Reading the interface between a minibinder and a Clostridioides difficile helix-turn-helix protein

The target is a helix-turn-helix domain-containing protein from Clostridioides difficile, or possibly one domain of it: MESLGNRIANLRKELDINQKELATKVGITEASLSRYENNLREPKSEIIVRLAKALETSTDYLLGVNDNTKISKEDKLIIENLSVSEKTKKLLEKIYSLEKEDREAIEKM

The starting binder has 83 residues: SNLTASEKLDILEKNLPEVRKLMRNKYARKMLKRIAKMIEEADISDEDKAKALVIAIEIEYKKLYGKKSGEKVAKKALKKLEQ

The site combines hydrophobic target residues, including I78, L82, L91, L92 and I95, with polar ones such as D75, S85, T88 and E99. The binder meets it mainly through helices 3 and 4 and the loop between them. Every structure and every change in binding described here comes from computation, not experiment. Each mutant is built on, and compared with, the baseline, meaning the best design so far. Swaps are always in the binder.

The first mutant, G66Q, is predicted to be harmless. Neither glycine nor glutamine makes lasting contact with the target from this loop after helix 4, which may explain the indifference. The baseline stays.

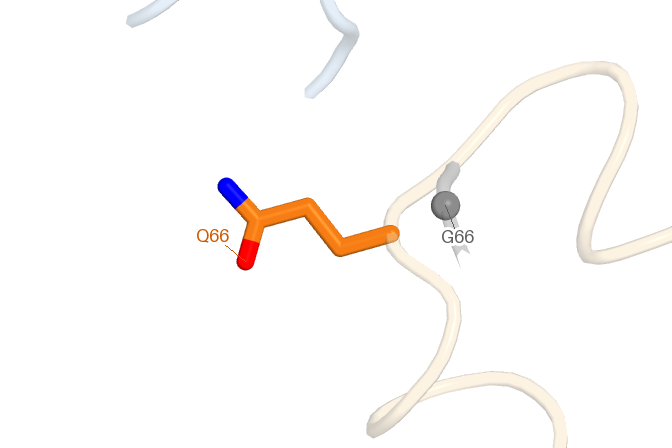
G66Q, with no target residue near enough to draw; close-ups show the old side chain in gray, the new one in orange and target residues in blue. The close-ups each come from a single predicted structure, whose polar contacts are dashed; the description keeps to bonds found in a majority of the models.

N25Y is predicted to leave binding about the same. The loop asparagine only grazes the target's E14 and Y61, whereas tyrosine lies against the target's L11, E14 and L15 and hydrogen-bonds to its backbone at L55 and E56. Binder helix 4 meanwhile loses contacts with the target's L82 and L92, perhaps cancelling the gain. The swap is not kept.

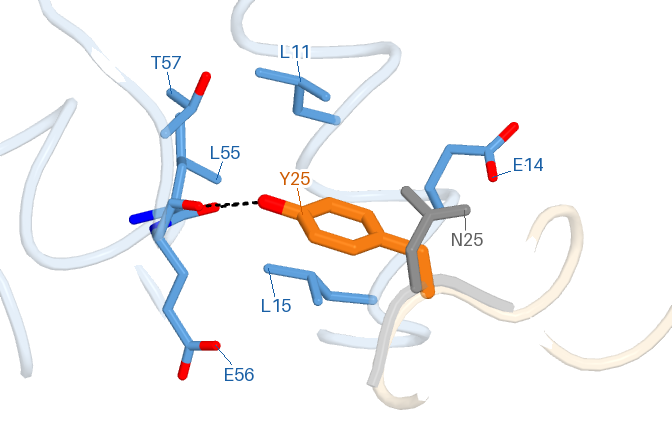
N25Y, with the old binder laid onto the new pose, near target L11, E14, L15, L55 and E56.

E58D is predicted to strengthen binding. The glutamate in helix 4 rests against the target's I78, while the shorter aspartate gives that up and sits near the target's D75, a like charge. Those contacts do not explain a gain. A small adjustment of the helix might, since binder I55 moves from target I78 to I79, and binder K51 shifts its hydrogen bond from the backbone of target S83 to L82. This mutant becomes the baseline.

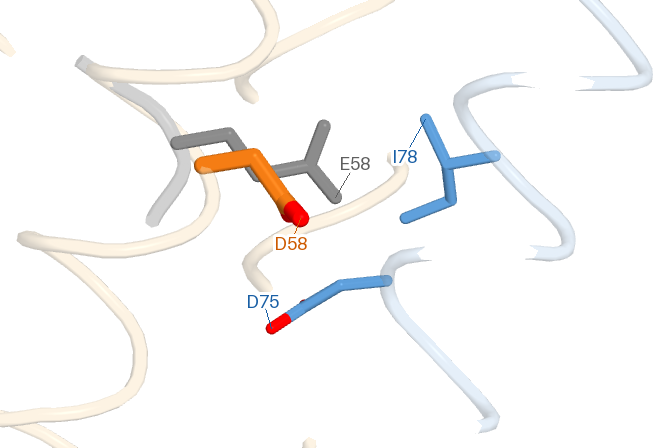
E58D beside target D75 and I78.

For K26Y/D58F/K62W/K63Q, the predicted effect is negative. Binder Y26 makes a backbone hydrogen bond to target E14, F58 reaches target I78, and Q63 hydrogen-bonds to target R103 instead of facing it with a like charge. Tryptophan at 62, however, cannot replace the lysine's salt bridge to target D75. That loss is a plausible cause, though the four swaps cannot be separated. None is kept.

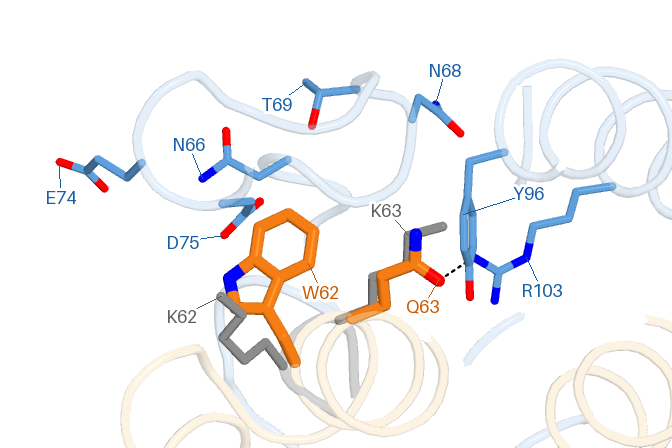
K63Q and K62W, with target N66, E74, D75 and R103.

K63R is predicted to make no real difference. Near the end of helix 4, arginine keeps the lysine's backbone hydrogen bond to target N66 and adds a bond to that residue's backbone. It also leans on target R103, but the two remain like charges, which may offset the extra contact. The baseline is unchanged.

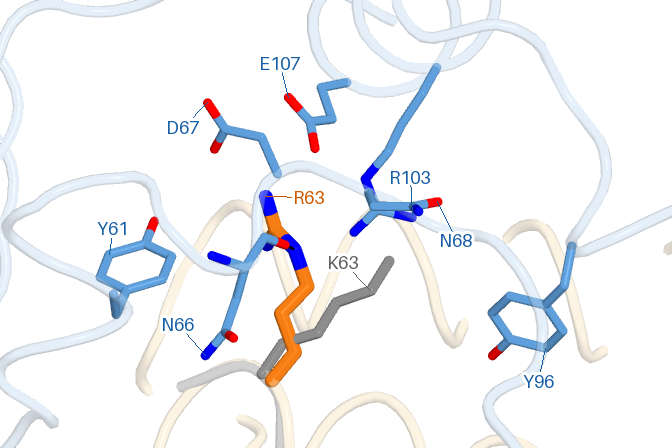
K63R among target Y61, N66, D67 and R103.

E60L is expected to be a weaker binder. The glutamate in helix 4 hydrogen-bonds to target Y96, while leucine has no polar group to offer and finds no stable contact. Binder A42 also leaves target L91. The lost bond probably contributes, and the glutamate stays.

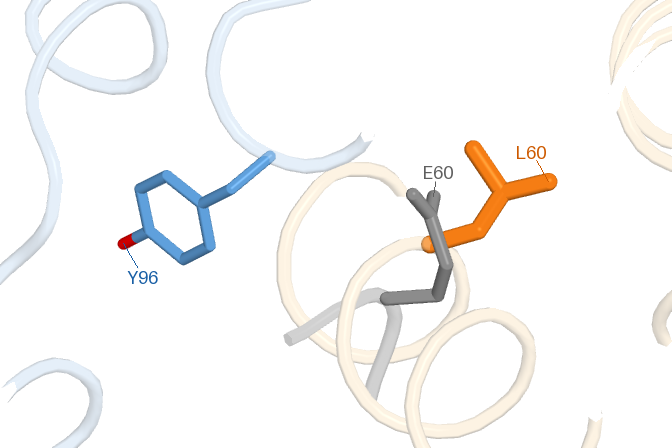
E60L beside target Y96.

N25D/D58E/K63E is predicted to be harmless. Binder D25 drops the asparagine's faint contacts, E58 returns to target I78, and E63 trades a like charge near target R103 for another near D75. Elsewhere, binder I35 gains contact with target Y96. Reversing the earlier gain at 58 carries no evident cost in this company, and the contacts do not say why. The baseline keeps D58.

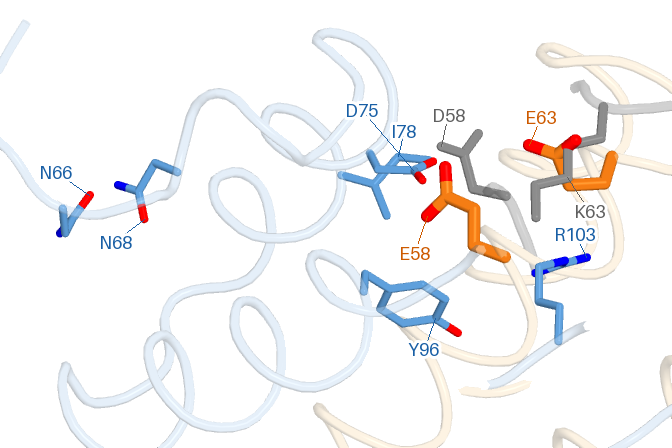
K63E and D58E, with target N66, D75, I78 and R103.

L64A/K67E/L78I is predicted to weaken binding. Alanine at the end of helix 4 still touches target Y61 and bonds to S58, but loses the leucine's backbone hydrogen bond to target T57. In helix 5, the other swaps remove marginal contacts with target E74 and L82. A smaller side chain at 64 may seat the helix end less well, although no swap is tested alone. All are dropped.

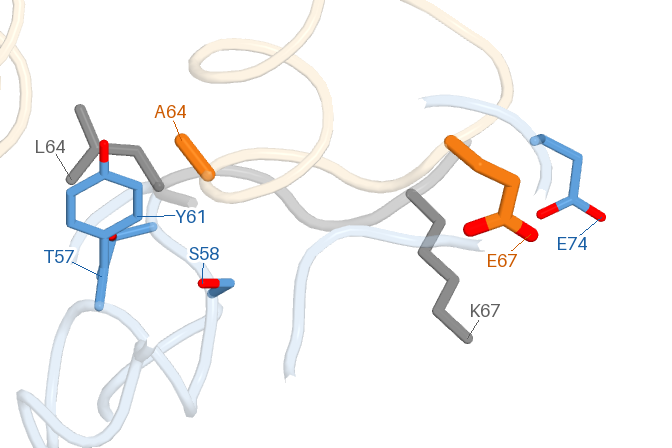
L64A and K67E near target T57, S58, Y61 and E74.

With M31K, predicted binding is essentially unchanged. The methionine in helix 3 only brushes target I95 and Y96 in this baseline, whereas lysine forms a salt bridge with target E99. Pairing charges means stripping water from both, which may be why the bridge brings no net benefit here. The swap is not adopted.

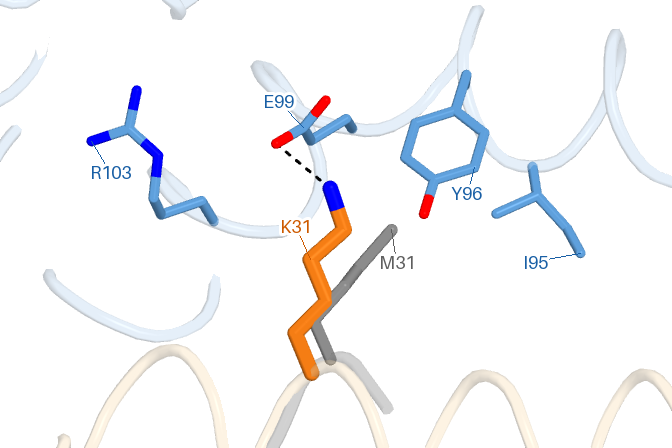
M31K with target I95, Y96, E99 and R103.

The predicted effect of I44A/K62A/G66E/K67E is strongly negative. No reliable bound arrangement emerges, so only the old contacts can be read. Binder I44 lies against target K87 and T88, and binder K62 pairs with target D75; alanine is too short for either job. The new glutamates also bring negative charge toward the target's acidic E74 and D75. Any of these could contribute, and the baseline stands.

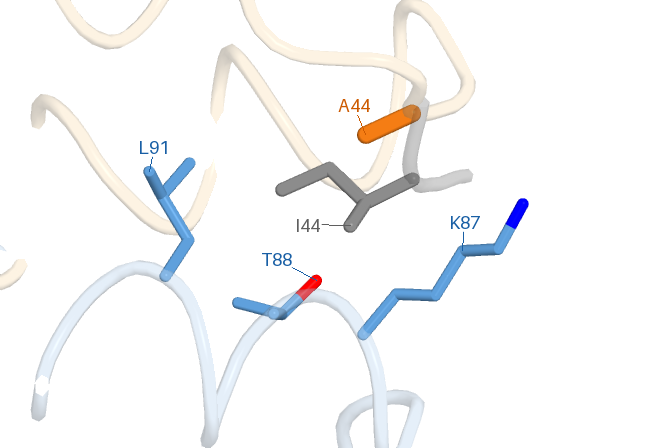
I44A with target K87, T88 and L91.

D48P is predicted to be very harmful. Early in helix 4, the aspartate rests against target V84 and T88 and hydrogen-bonds to the side chains of S85 and T88 and the backbone of S85. With proline, the model finds no trustworthy complex. Proline cannot supply that network and may also distort the helix, so this single swap suggests an anchor point. D48 stays.

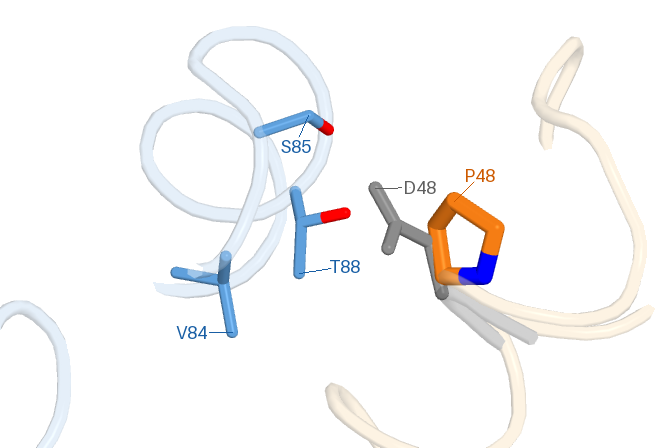
D48P with target V84, S85 and T88.

A56V/K63R/L64I is expected to be a stronger binder. Valine adds hydrophobic bulk near target L92 and Y96, though it touches them only lightly. Binder R63 lies along target N66 and forms a salt bridge with D67. Binder I64 keeps the contacts with target T57 and Y61 but loses the bond to S58, while neighbouring Y65 gains a hydrogen bond to target E14. K63R alone showed no predicted gain, so the benefit probably involves the other swaps or the combination. All three enter the baseline.

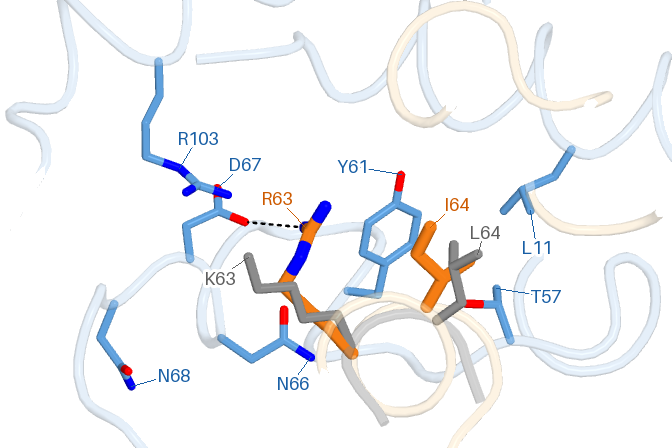
K63R and L64I, with target T57, Y61, N66, D67 and R103.

A28M/M31K/D58Q/S69A is predicted to strengthen binding greatly. Binder K31 exchanges the methionine's contacts with target R103 and E107 for a salt bridge to E99. Neutral Q58 removes the like charge beside target D75 and regains contact with I78. Positions 28 and 69 have no lasting target contact before or after, but binder R24 now pairs with target E14 and binder N25 bonds to target E2. Better charge matching is an appealing explanation, yet M31K alone was neutral earlier, and no single swap can claim the credit. All four are carried forward.

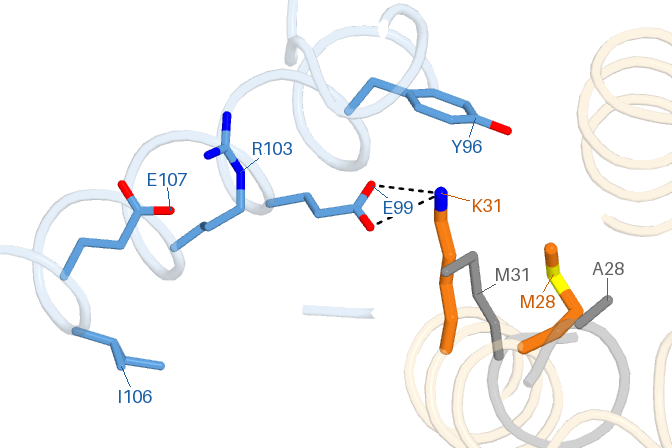
M31K and A28M, with target Y96, E99, R103 and E107.

R24F/M38E/E60D is expected to be a much weaker binder. Phenylalanine in helix 2 touches target K13 but gives up the arginine's salt bridge to E14. In helix 3, a charged glutamate replaces the methionine lying against target I95 and hardly reaches that hydrophobic residue. Binder D60 retains the hydrogen bond to target Y96, while binder I55 loses target I79 and L92. Lost packing and the lost bridge are likely suspects. The baseline holds.

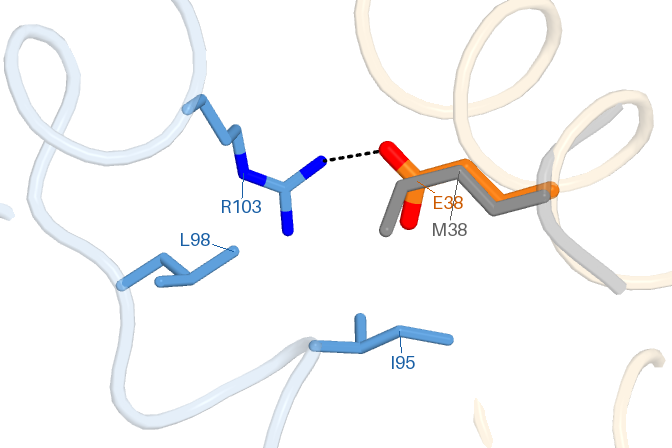
M38E with target I95, L98 and R103.

Y27R/R34K/K62R is predicted to be very harmful, although two swaps conserve charge. Arginine at 27 still touches target M1 and E2 but lacks the tyrosine's hydrogen bond to N6. Binder K62 lies against target E74 and I78 and bridges both E74 and D75, whereas arginine keeps only the D75 bridge. Position 34 makes no stable contact either way. Side-chain shape may therefore matter at 27 or 62, and the mutant is discarded.

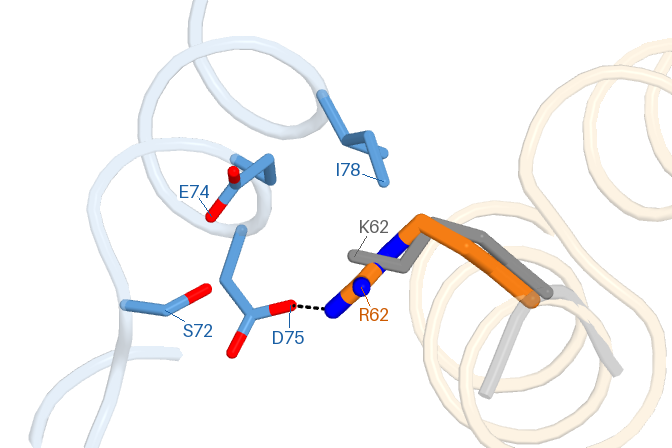
K62R with target S72, E74, D75 and I78.

For K31M/R34K/I64L/A74G, the predicted effect is negative. Methionine at 31 forfeits the salt bridge to target E99, and leucine at 64 loses the isoleucine's contacts with target T57 and Y61, leaving only glancing ones. Binder K34 picks up target I106. Binder G74 stays clear of the target, but glycine could loosen helix 5. Two swaps undo parts of earlier gains, which fits the decline without identifying its cause. None is retained.

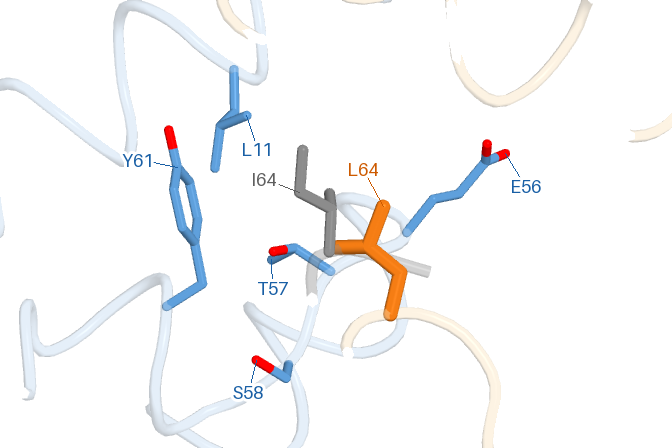
I64L among target L11, E56, T57, S58 and Y61.

K31R is predicted to weaken binding. Arginine keeps the salt bridge to target E99 and adds packing against it, so the local contacts do not explain the result. One helical turn away, binder Y27 loses its hydrogen bond to target N6, suggesting that the larger side chain may shift its neighbours. Lysine stays.

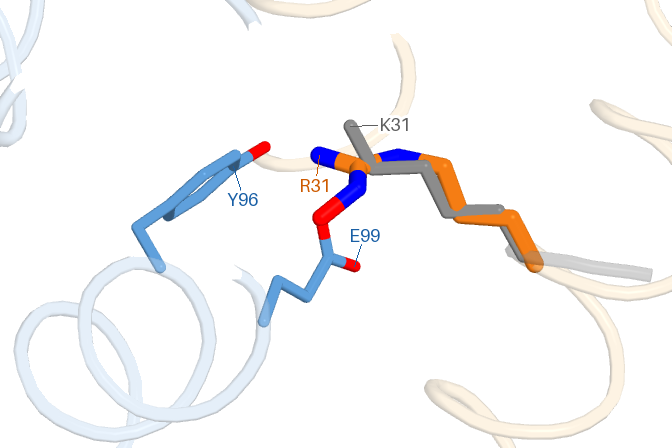
K31R beside target Y96 and E99.

A42L/D48K/E60M/K62S is predicted to weaken binding severely. No dependable pose remains to inspect. Leucine may crowd the spot where binder A42 meets target L91, and lysine at 48 cannot accept the aspartate's hydrogen bonds from target S85 and T88. Methionine at 60 is a poor partner for the hydroxyl of target Y96, and serine at 62 cannot form salt bridges with target E74 and D75. Earlier single swaps at 48 and 60 were also predicted to hurt, but blame cannot be divided here. The baseline is retained.

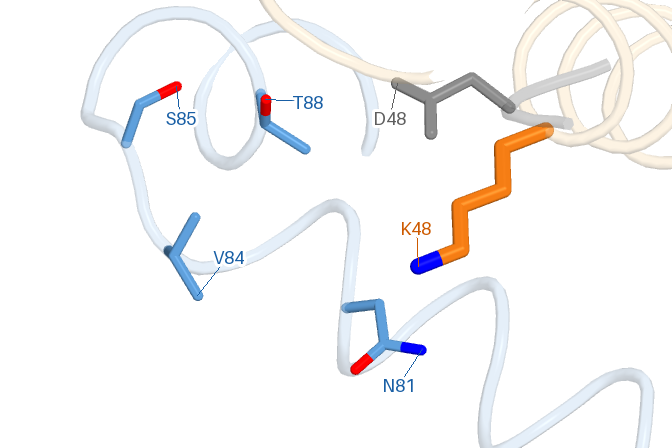
D48K with target N81, V84, S85 and T88.

The best design overall is the baseline reached with A28M/M31K/D58Q/S69A. It differs from the start by A28M/M31K/A56V/E58Q/K63R/L64I/S69A, has a confidently modelled interface, and is expected to be a much stronger binder.

Its sequence is: SNLTASEKLDILEKNLPEVRKLMRNKYMRKKLKRIAKMIEEADISDEDKAKALVIVIQIEYKRIYGKKAGEKVAKKALKKLEQ

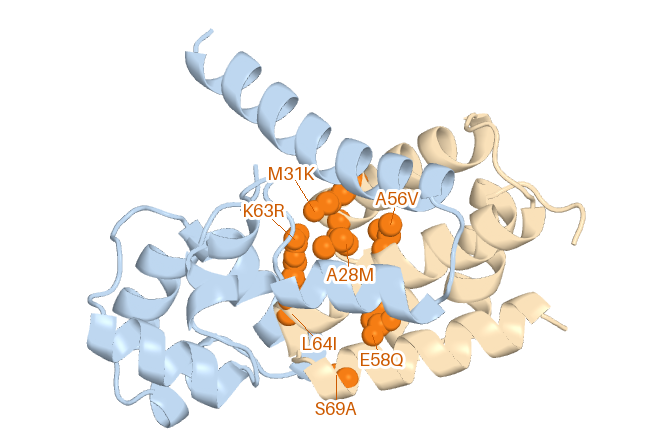
The whole final complex, with the target in pale blue, the binder in pale orange and side chains that differ from the start as orange spheres.

For this target, the predictions favor a hydrophobic centre held between well-placed polar contacts. Binder I35 and M38 cover target I95, A42 meets target L91, I44 meets target K87 and T88, and I55 and I59 lie against the target's I78, I79, L82, L92 and Y96. Single swaps give the clearest support for aspartate at 48, bonded to target S85 and T88, for glutamate at 60, bonded to target Y96, and for lysine over arginine at 31, facing target E99.

On evidence from combined swaps, the predictions also favor lysine at 62 for target E74 and D75, neutral glutamine at 58 beside target I78, and valine at 56 together with arginine at 63 and isoleucine at 64. Binder R24 and Y27 appear worth keeping for target E14 and N6. The predictions discourage proline at 48 and leucine at 60 and, less certainly, charge at 38, a shortened side chain at 44 or removing the lysine at 62. Extra contacts alone, as with tyrosine at 25, do not ensure stronger predicted binding.